Substitutions in a minibinder against ribosomal protein uS17

The target is small ribosomal subunit protein uS17 from Gammaproteobacteria.

Target sequence: MKDTRTLQGQVVSDKMDKSLVVLIKRRKKHPIGKYITLHSKIHVHDEKNEAKSGDIVLIGESRPFSKTKSWSLLKVIEKNIVQE

Starting binder: SNEAIVMMKLRRIARSFFSGEKGITVYIDDFSDEQIEILKNIVLNYVRKNGLISMENFIREYEEEGLSDWETYMFVFFLLLGQDKEFAKLFIQ

Predicted starting complex, target first:
Amino acid sequence: MKDTRTLQGQVVSDKMDKSLVVLIKRRKKHPIGKYITLHSKIHVHDEKNEAKSGDIVLIGESRPFSKTKSWSLLKVIEKNIVQE
Amino acid sequence: SNEAIVMMKLRRIARSFFSGEKGITVYIDDFSDEQIEILKNIVLNYVRKNGLISMENFIREYEEEGLSDWETYMFVFFLLLGQDKEFAKLFIQ
């Protein structure tokens, strides 16, 4: 539990069964005083297909299942407002 | 070639880094999987050739944090740009 890392991001793809692509921002302060922000995409397991493109989600590392770590959906924080 | 494309992108990023802006954002969408591997090799080869223990420690630390290769080596690229003049010279003129 305490070793499990969590991240928050926005779902940008939910086309694959039980799989999401989540956009993550990582920000670090460089020693010269500038902030570096990287926008990354992480593949996330969504066992119950709960999240849709546009949703804000919390994801966590799936440490109990293998030594090769993966990310899993923990919960949907905010559902996208459907405007279509 | 992918090597030439990566060098052009890294030069553009380096110019932005030294430009006086307070912050810099880089998007993974700008790099293909092959280009990410080339970035990794550029950074790793320099770090190892020059025996930069602190950078090897940062790489290990970022991997333990769960950063992907792209995230890890992009952050170390920026560390080198700001702290190693010979590395920076490879990308800025």

All structures here are computer models, and the binding effects are predicted from them rather than measured.

Round 1. Is E65→V/L67→N an improvement over the starting design? Binder E65 forms a salt bridge with target K28 and a backbone hydrogen bond to target R5, while binder L67 rests against target R26.

Prediction: No, it is a large step backward, with no reliable bound structure. Losing both a charge pair and a nonpolar contact may be responsible, but their effects cannot be separated.

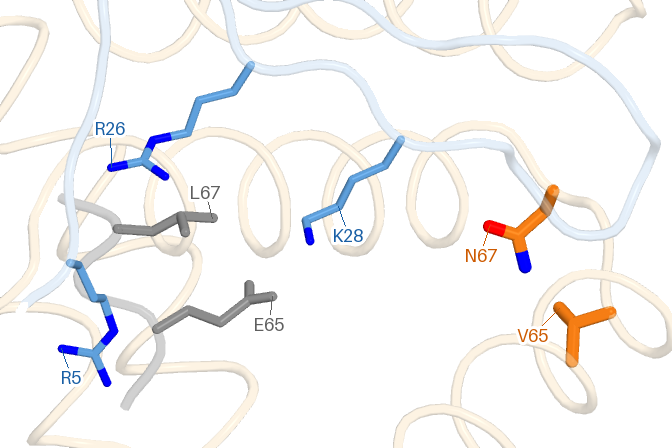
E65→V/L67→N is overlaid on the earlier pose near target R5, R26 and K28, with old side chains gray, new ones orange and target residues blue. Dashes in these pictures mark polar contacts in a single prediction; the description keeps to bonds found in a majority of the models.

Round 2. Does I24→W compromise binding? Binder I24 lies in a strand, pairing its backbone with target Y35 and T37 while its side chain meets target I36.

Prediction: Yes, binding is compromised. W24 only grazes target K34 and Y35, and both its own backbone pairing and that of binder K22 disappear. The bulky ring probably keeps the strands from lying together.

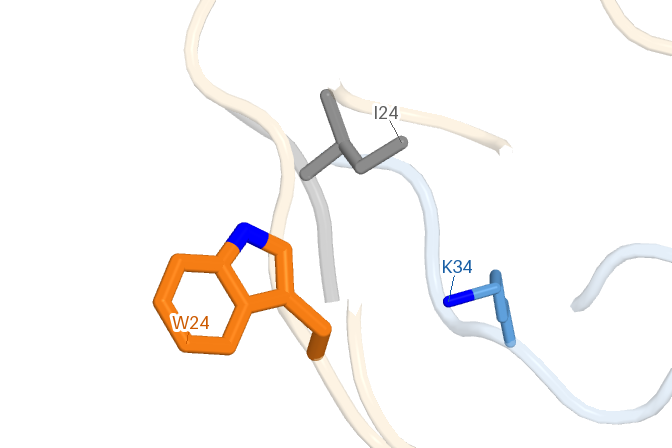
I24→W is shown near target K34, with the old binder overlaid on the new pose.

Round 3. Consider L67→Y, at the binder loop position touching target R26. Does it raise, lower or preserve binding?

Prediction: It roughly preserves it. Tyrosine keeps that contact and reaches target K28 with a hydrogen bond, but binder E65 loses its salt bridge to the same lysine. Binder W70 also trades packing on target L38 and H39 for a hydrogen bond to S40. Gains and losses seem to cancel, and L67 stays.

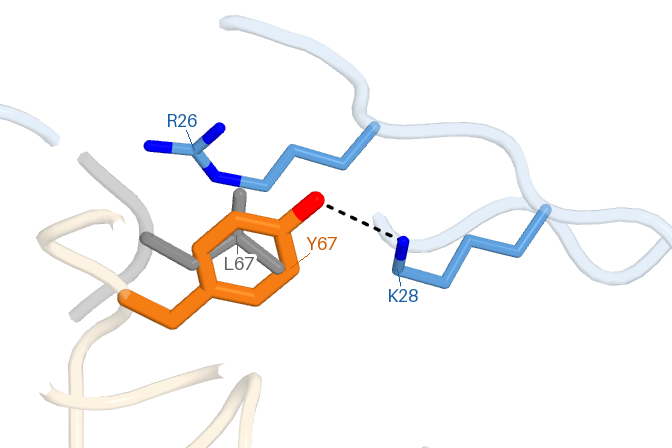
L67→Y is shown with target R26 and K28.

Round 4. Should V26→Q/E71→Q/L79→Y be a priority to make? Binder V26 pairs with the backbone of target T37 and H39 and touches L38. Binder E71 lies against target R26, L38 and S40, with a salt bridge to the arginine and a hydrogen bond to the serine. Binder L79 meets target P31.

Prediction: No, binding falls sharply, and the complex cannot be modelled with confidence. Glutamine cannot supply E71's charge and is a polar replacement for valine, though any of the three substitutions could contribute.

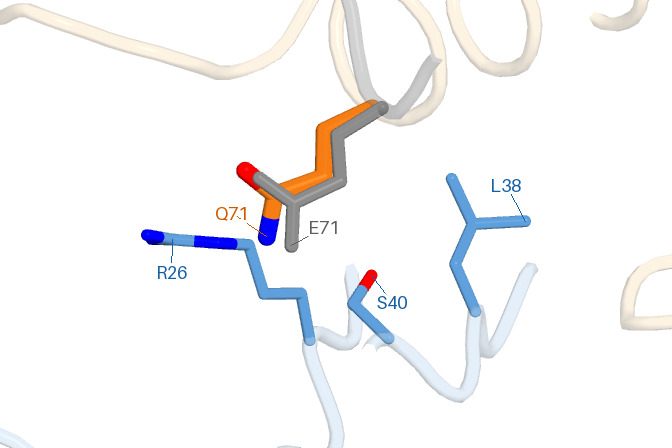
E71→Q is overlaid on the earlier pose beside target R26, L38 and S40.

Round 5. Would F17→N/I24→T/V26→Y hurt the binder's hold? Binder F17, in the first helix, covers target H30, I32 and I36, and its backbone bonds to K34. Binder I24 and V26 pair with the target strand and touch its I36 and L38.

Prediction: Yes, badly, and no dependable pose emerges. Two nonpolar side chains turn polar while a third grows much larger, which together may spoil the fit along the strand.

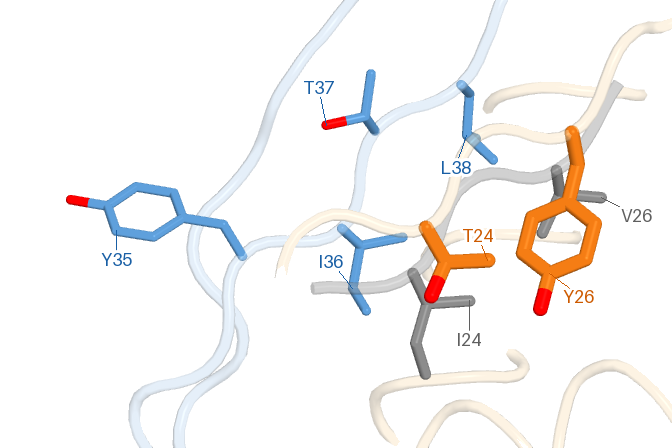
V26→Y and I24→T are shown with target Y35, I36, T37 and L38.

Round 6. Is E71→K/F75→M/F78→T positive, negative or null for affinity? All three sit in the binder's fourth helix. E71 pairs with target R26, F75 spans target R26, K28, I36 and L38, and F78 touches target I36 and bonds through its backbone to H30.

Prediction: Strongly negative, most likely, with no settled pose. Placing lysine beside an arginine and removing two aromatic rings are both plausible causes.

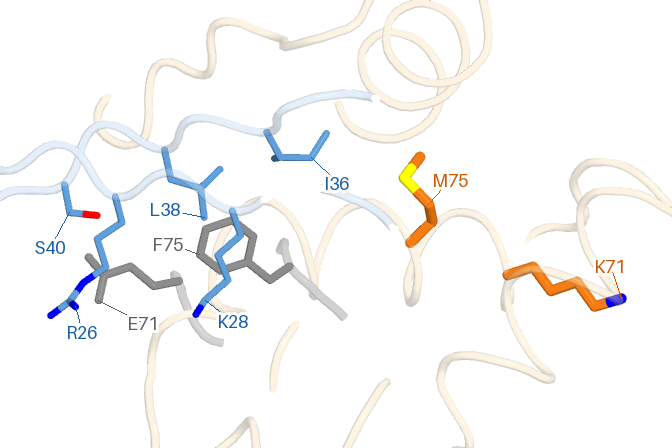
F75→M and E71→K are overlaid on the earlier pose with target R26, K28, I36, L38 and S40.

Round 7. Does Y62→H/E64→M/E71→K improve on the best design so far? In the binder's third helix, Y62 leans on target K28 and the backbone of E64 bonds to target R5. Binder E71 supplies the salt bridge to target R26.

Prediction: No, it is far worse and yields no trustworthy complex. Every variant that has replaced E71 has fared poorly, suggesting that the acid matters, although it has never changed alone.

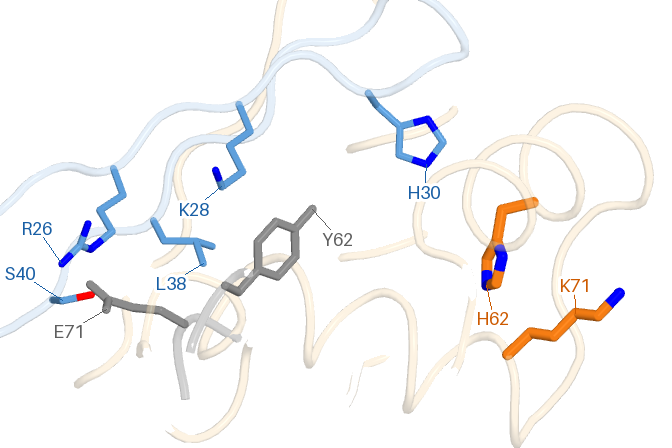
E71→K and Y62→H are overlaid on the earlier pose with target R26, K28, H30, L38 and S40.

Round 8. Does G23→A/Y62→K/L67→F compromise binding? Binder G23 only brushes target Y35, while binder Y62 and L67 contact target K28 and R26, respectively.

Prediction: Yes, severely, leaving the binding mode uncertain. Position 67 has already tolerated a ring, so suspicion leans toward the new lysine near target K28, but no substitution is isolated.

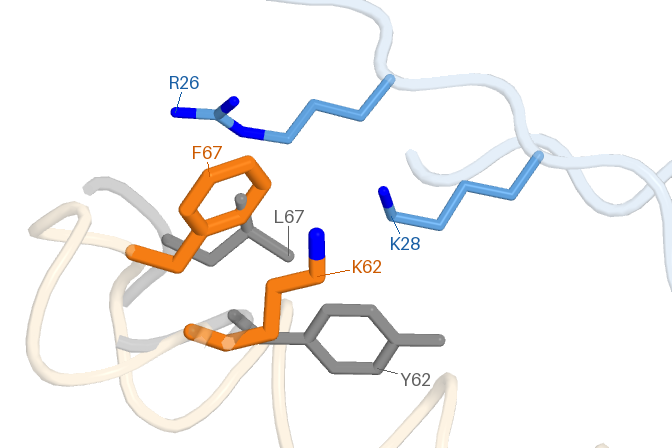
L67→F and Y62→K are overlaid on the earlier pose near target R26 and K28.

Round 9. Consider E64→D/L67→Y, which changes the binder residues contacting target R5 and R26. Does binding rise, fall or hold?

Prediction: It holds about level, and neither substitution is kept. D64 retains the bond to target R5, as expected for a backbone contact. Y67 again gains a hydrogen bond to target K28 while binder E65 loses its salt bridge, apparently an even exchange.

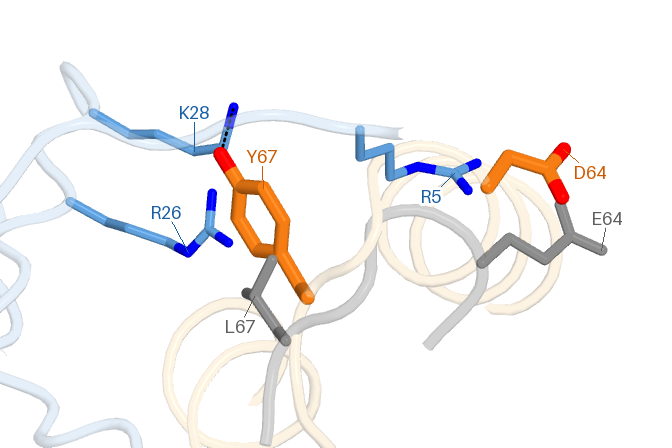
L67→Y and E64→D are shown with target R5, R26 and K28.

Round 10. Does F75→L deserve priority? The binder's ring lies across target R26, K28, I36 and L38.

Prediction: No, binding falls. Leucine keeps three of those partners but misses target R26, and binder Y62 loses touch with target K28. The broader phenylalanine probably fills this patch better, covering both the nonpolar residues and the long stems of the basic ones.

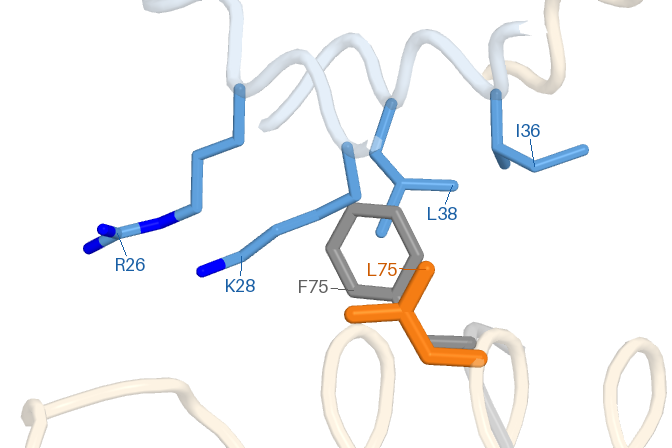
F75→L is shown with target R26, K28, I36 and L38.

Round 11. Would G23→E/I28→E hurt binding? Binder G23 has only a glancing contact with target Y35. Binder I28, just past the strand, pairs with the backbone of target H39 and touches S40.

Prediction: No, it should help, and this becomes the best design so far. E23 forms a salt bridge with target R27 and packs against Y35. E28 keeps the old contacts and adds a hydrogen bond to the backbone of target K41, although binder T25 slips off target T37. Acids plausibly suit this basic surface, but either substitution could carry the gain.

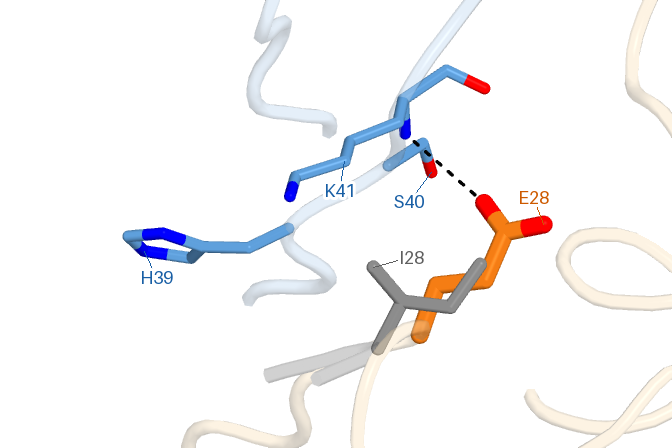
I28→E is shown with target H39, S40 and K41.

Round 12. How does D29→W rate for affinity: positive, negative or null? Binder D29, in a loop, lies against target K41 and forms a salt bridge with it.

Prediction: Positive, most likely, and W29 is carried forward. The salt bridge goes, as does binder T25's contact with target H39, but tryptophan spreads over target L23, H39 and K41. Burying that surface seems worth more than the charge pair.

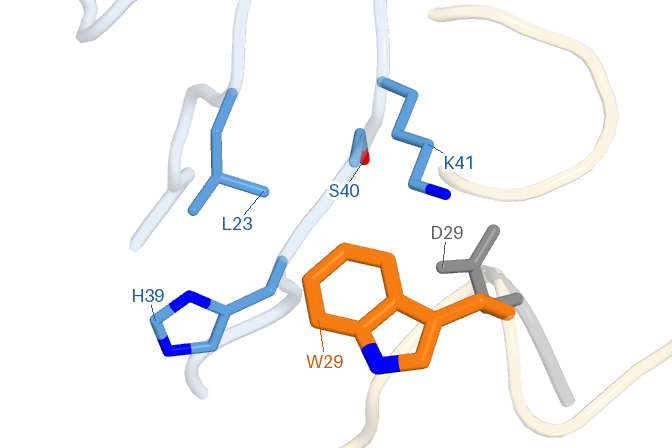
D29→W is shown with target L23, H39, S40 and K41.

Round 13. Is E65→R/E71→L an improvement over the best design so far? These binder glutamates form salt bridges with target K28 and R26, respectively.

Prediction: No, it is a major setback, with no credible pose. Both acids vanish and a positive charge arrives near target K28, which probably upsets the charge match.

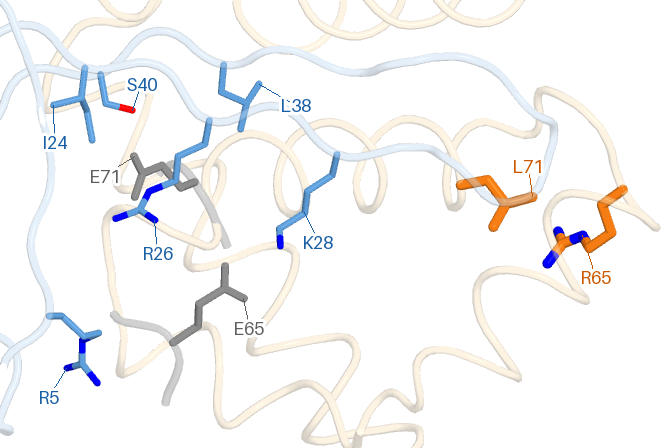
E71→L and E65→R are overlaid on the earlier pose with target R5, I24, R26, K28, L38 and S40.

Round 14. Does K89→S compromise binding? K89, in the binder's last helix, has no lasting contact with the target.

Prediction: No, binding is essentially intact. Serine makes no steady contact either, which likely explains the indifference. K89 stays.

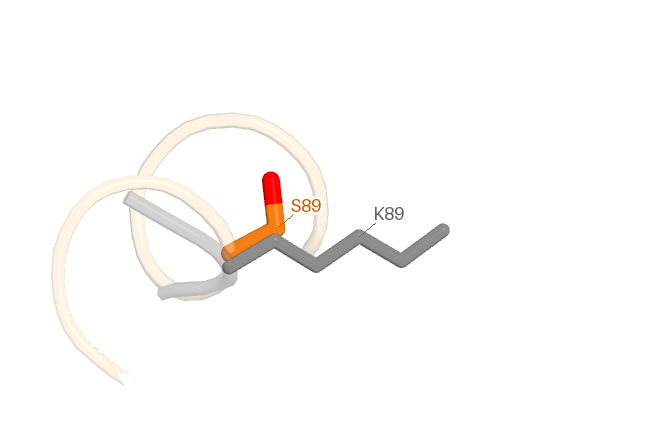
K89→S is shown with no target residue close enough to draw.

Round 15. Consider F17→M/E28→L/F75→I. Does it raise, lower or preserve binding? Binder F17 covers target H30, I32 and I36, binder E28 bonds to the backbone of target H39 and K41, and binder F75 spans target R26, K28, I36 and L38.

Prediction: It lowers it greatly, and no convincing complex forms. Shrinking F75 was already costly alone, and leucine cannot make E28's side-chain hydrogen bond. The part played by M17 is unknown.

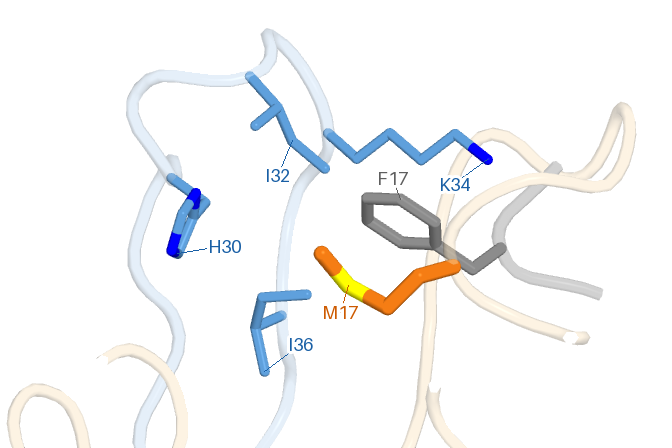
F17→M is shown with target H30, I32, K34 and I36.

Round 16. Should V26→I/L79→E be prioritized? Binder V26 sits in the paired strand against target L38, and binder L79 rests on target P31.

Prediction: No, binding drops steeply and the pose is unresolved. A charge may be unwelcome beside the proline, or even one extra carbon may crowd the strand. This pair cannot distinguish the two.

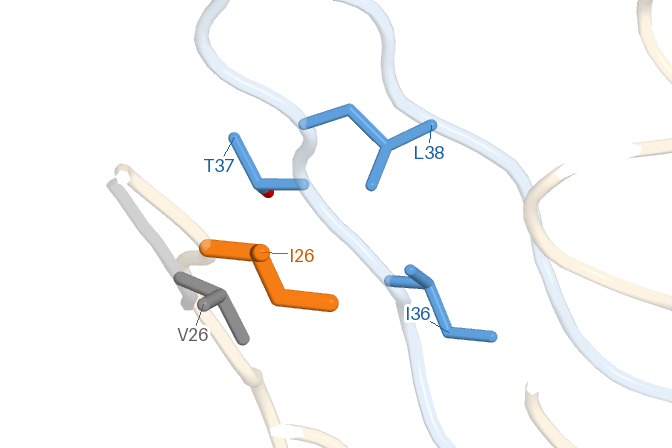
V26→I is shown with target I36, T37 and L38.

Round 17. Would K22→F hurt how the binder sticks? Binder K22, in the loop before the strand, pairs its backbone with target Y35.

Prediction: No, likely no real effect, and the substitution is set aside. F22 makes the same backbone bond, so the side chain seems to matter little.

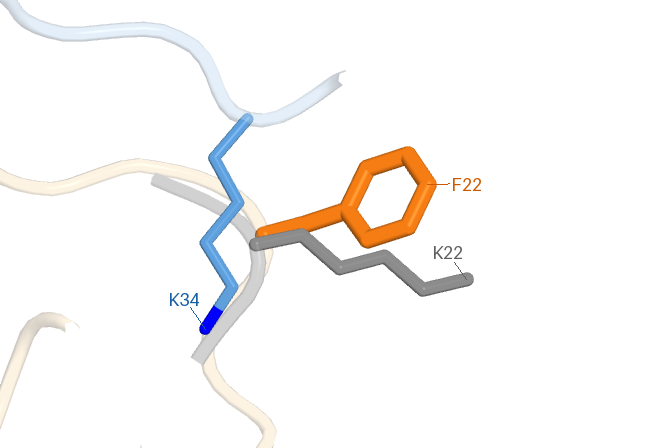
K22→F is shown near target K34.

Round 18. Is F17→L/K22→F/Y27→S positive, negative or null for affinity? Binder F17 contacts target H30, I32, K34 and I36, binder K22 pairs with target Y35, and binder Y27 lies against target H39.

Prediction: Positive, most likely, and all three are carried forward. L17 keeps its partners except target I36, F22 keeps its backbone bond, and S27 scarcely reaches target H39. Binder T25 regains target H39, binder E28 settles against target K41, and binder W29 shifts from target H39 toward V12. Binder I24 and W70 lose packing on target I36 and L38, respectively. Since K22→F alone was neutral, the smaller side chains may let their neighbors settle, but the contacts do not clearly explain the gain.

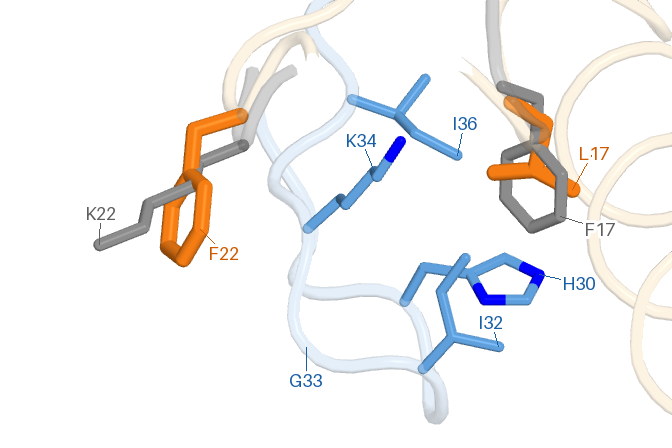
F17→L and K22→F are shown with target H30, I32, G33, K34 and I36.

Round 19. Does E21→H improve on the best design so far? Binder E21, in a loop, bonds through its backbone to target K34.

Prediction: No, it is on par, and E21 stays. Histidine preserves the bond, which presumably needs no particular side chain.

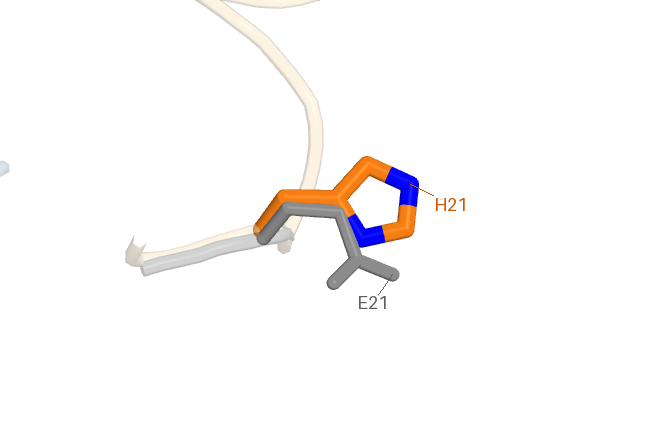
E21→H is shown without any target residue near enough to draw.

The best design overall comes from round 18 and carries F17→L/K22→F/G23→E/Y27→S/I28→E/D29→W. It has a confidently modelled interface and is predicted to bind far better than the start.

Final binder: SNEAIVMMKLRRIARSLFSGEFEITVSEWDFSDEQIEILKNIVLNYVRKNGLISMENFIREYEEEGLSDWETYMFVFFLLLGQDKEFAKLFIQ

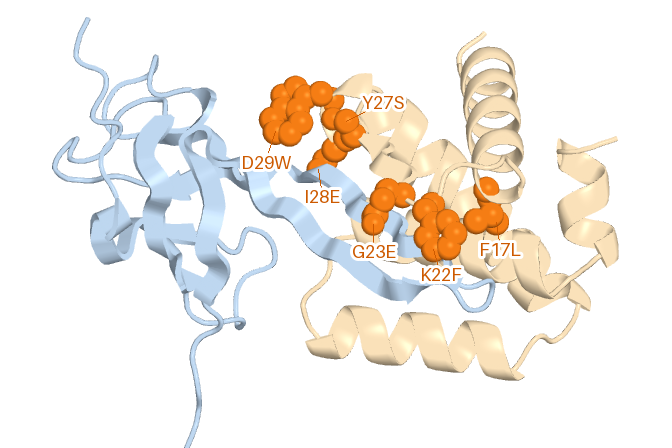
The whole final complex has the target in pale blue, the binder in pale orange and the side chains that differ from the start as orange spheres.

The predictions favor a binder whose residues 22 to 28 pair backbone to backbone with target Y35, T37 and H39, with compact, nonpolar I24 and V26 along that strand. They favor nonpolar cover beside it: binder F75 across target R26, K28, I36 and L38, supported by M74, F78 and L79, with L17 against target H30 and I32. At the strand's end, binder W29 is preferred to an acid, covering target V12, L23, S40 and K41.

The favored designs also meet the target's basic residues with acids: binder E23 with target R27, E65 with target K28, and E71 with target R26, while binder E28 bonds to the backbone of target K41. Evidence for these comes from combined substitutions, so their individual worth is uncertain. Binder positions 21, 22, 64, 67 and 89 each accept at least one replacement with little predicted effect. The models argue against a bulky ring at binder position 24 and a smaller side chain at 75 and, less directly, against removing the acids or placing positive charges opposite target R26 and K28.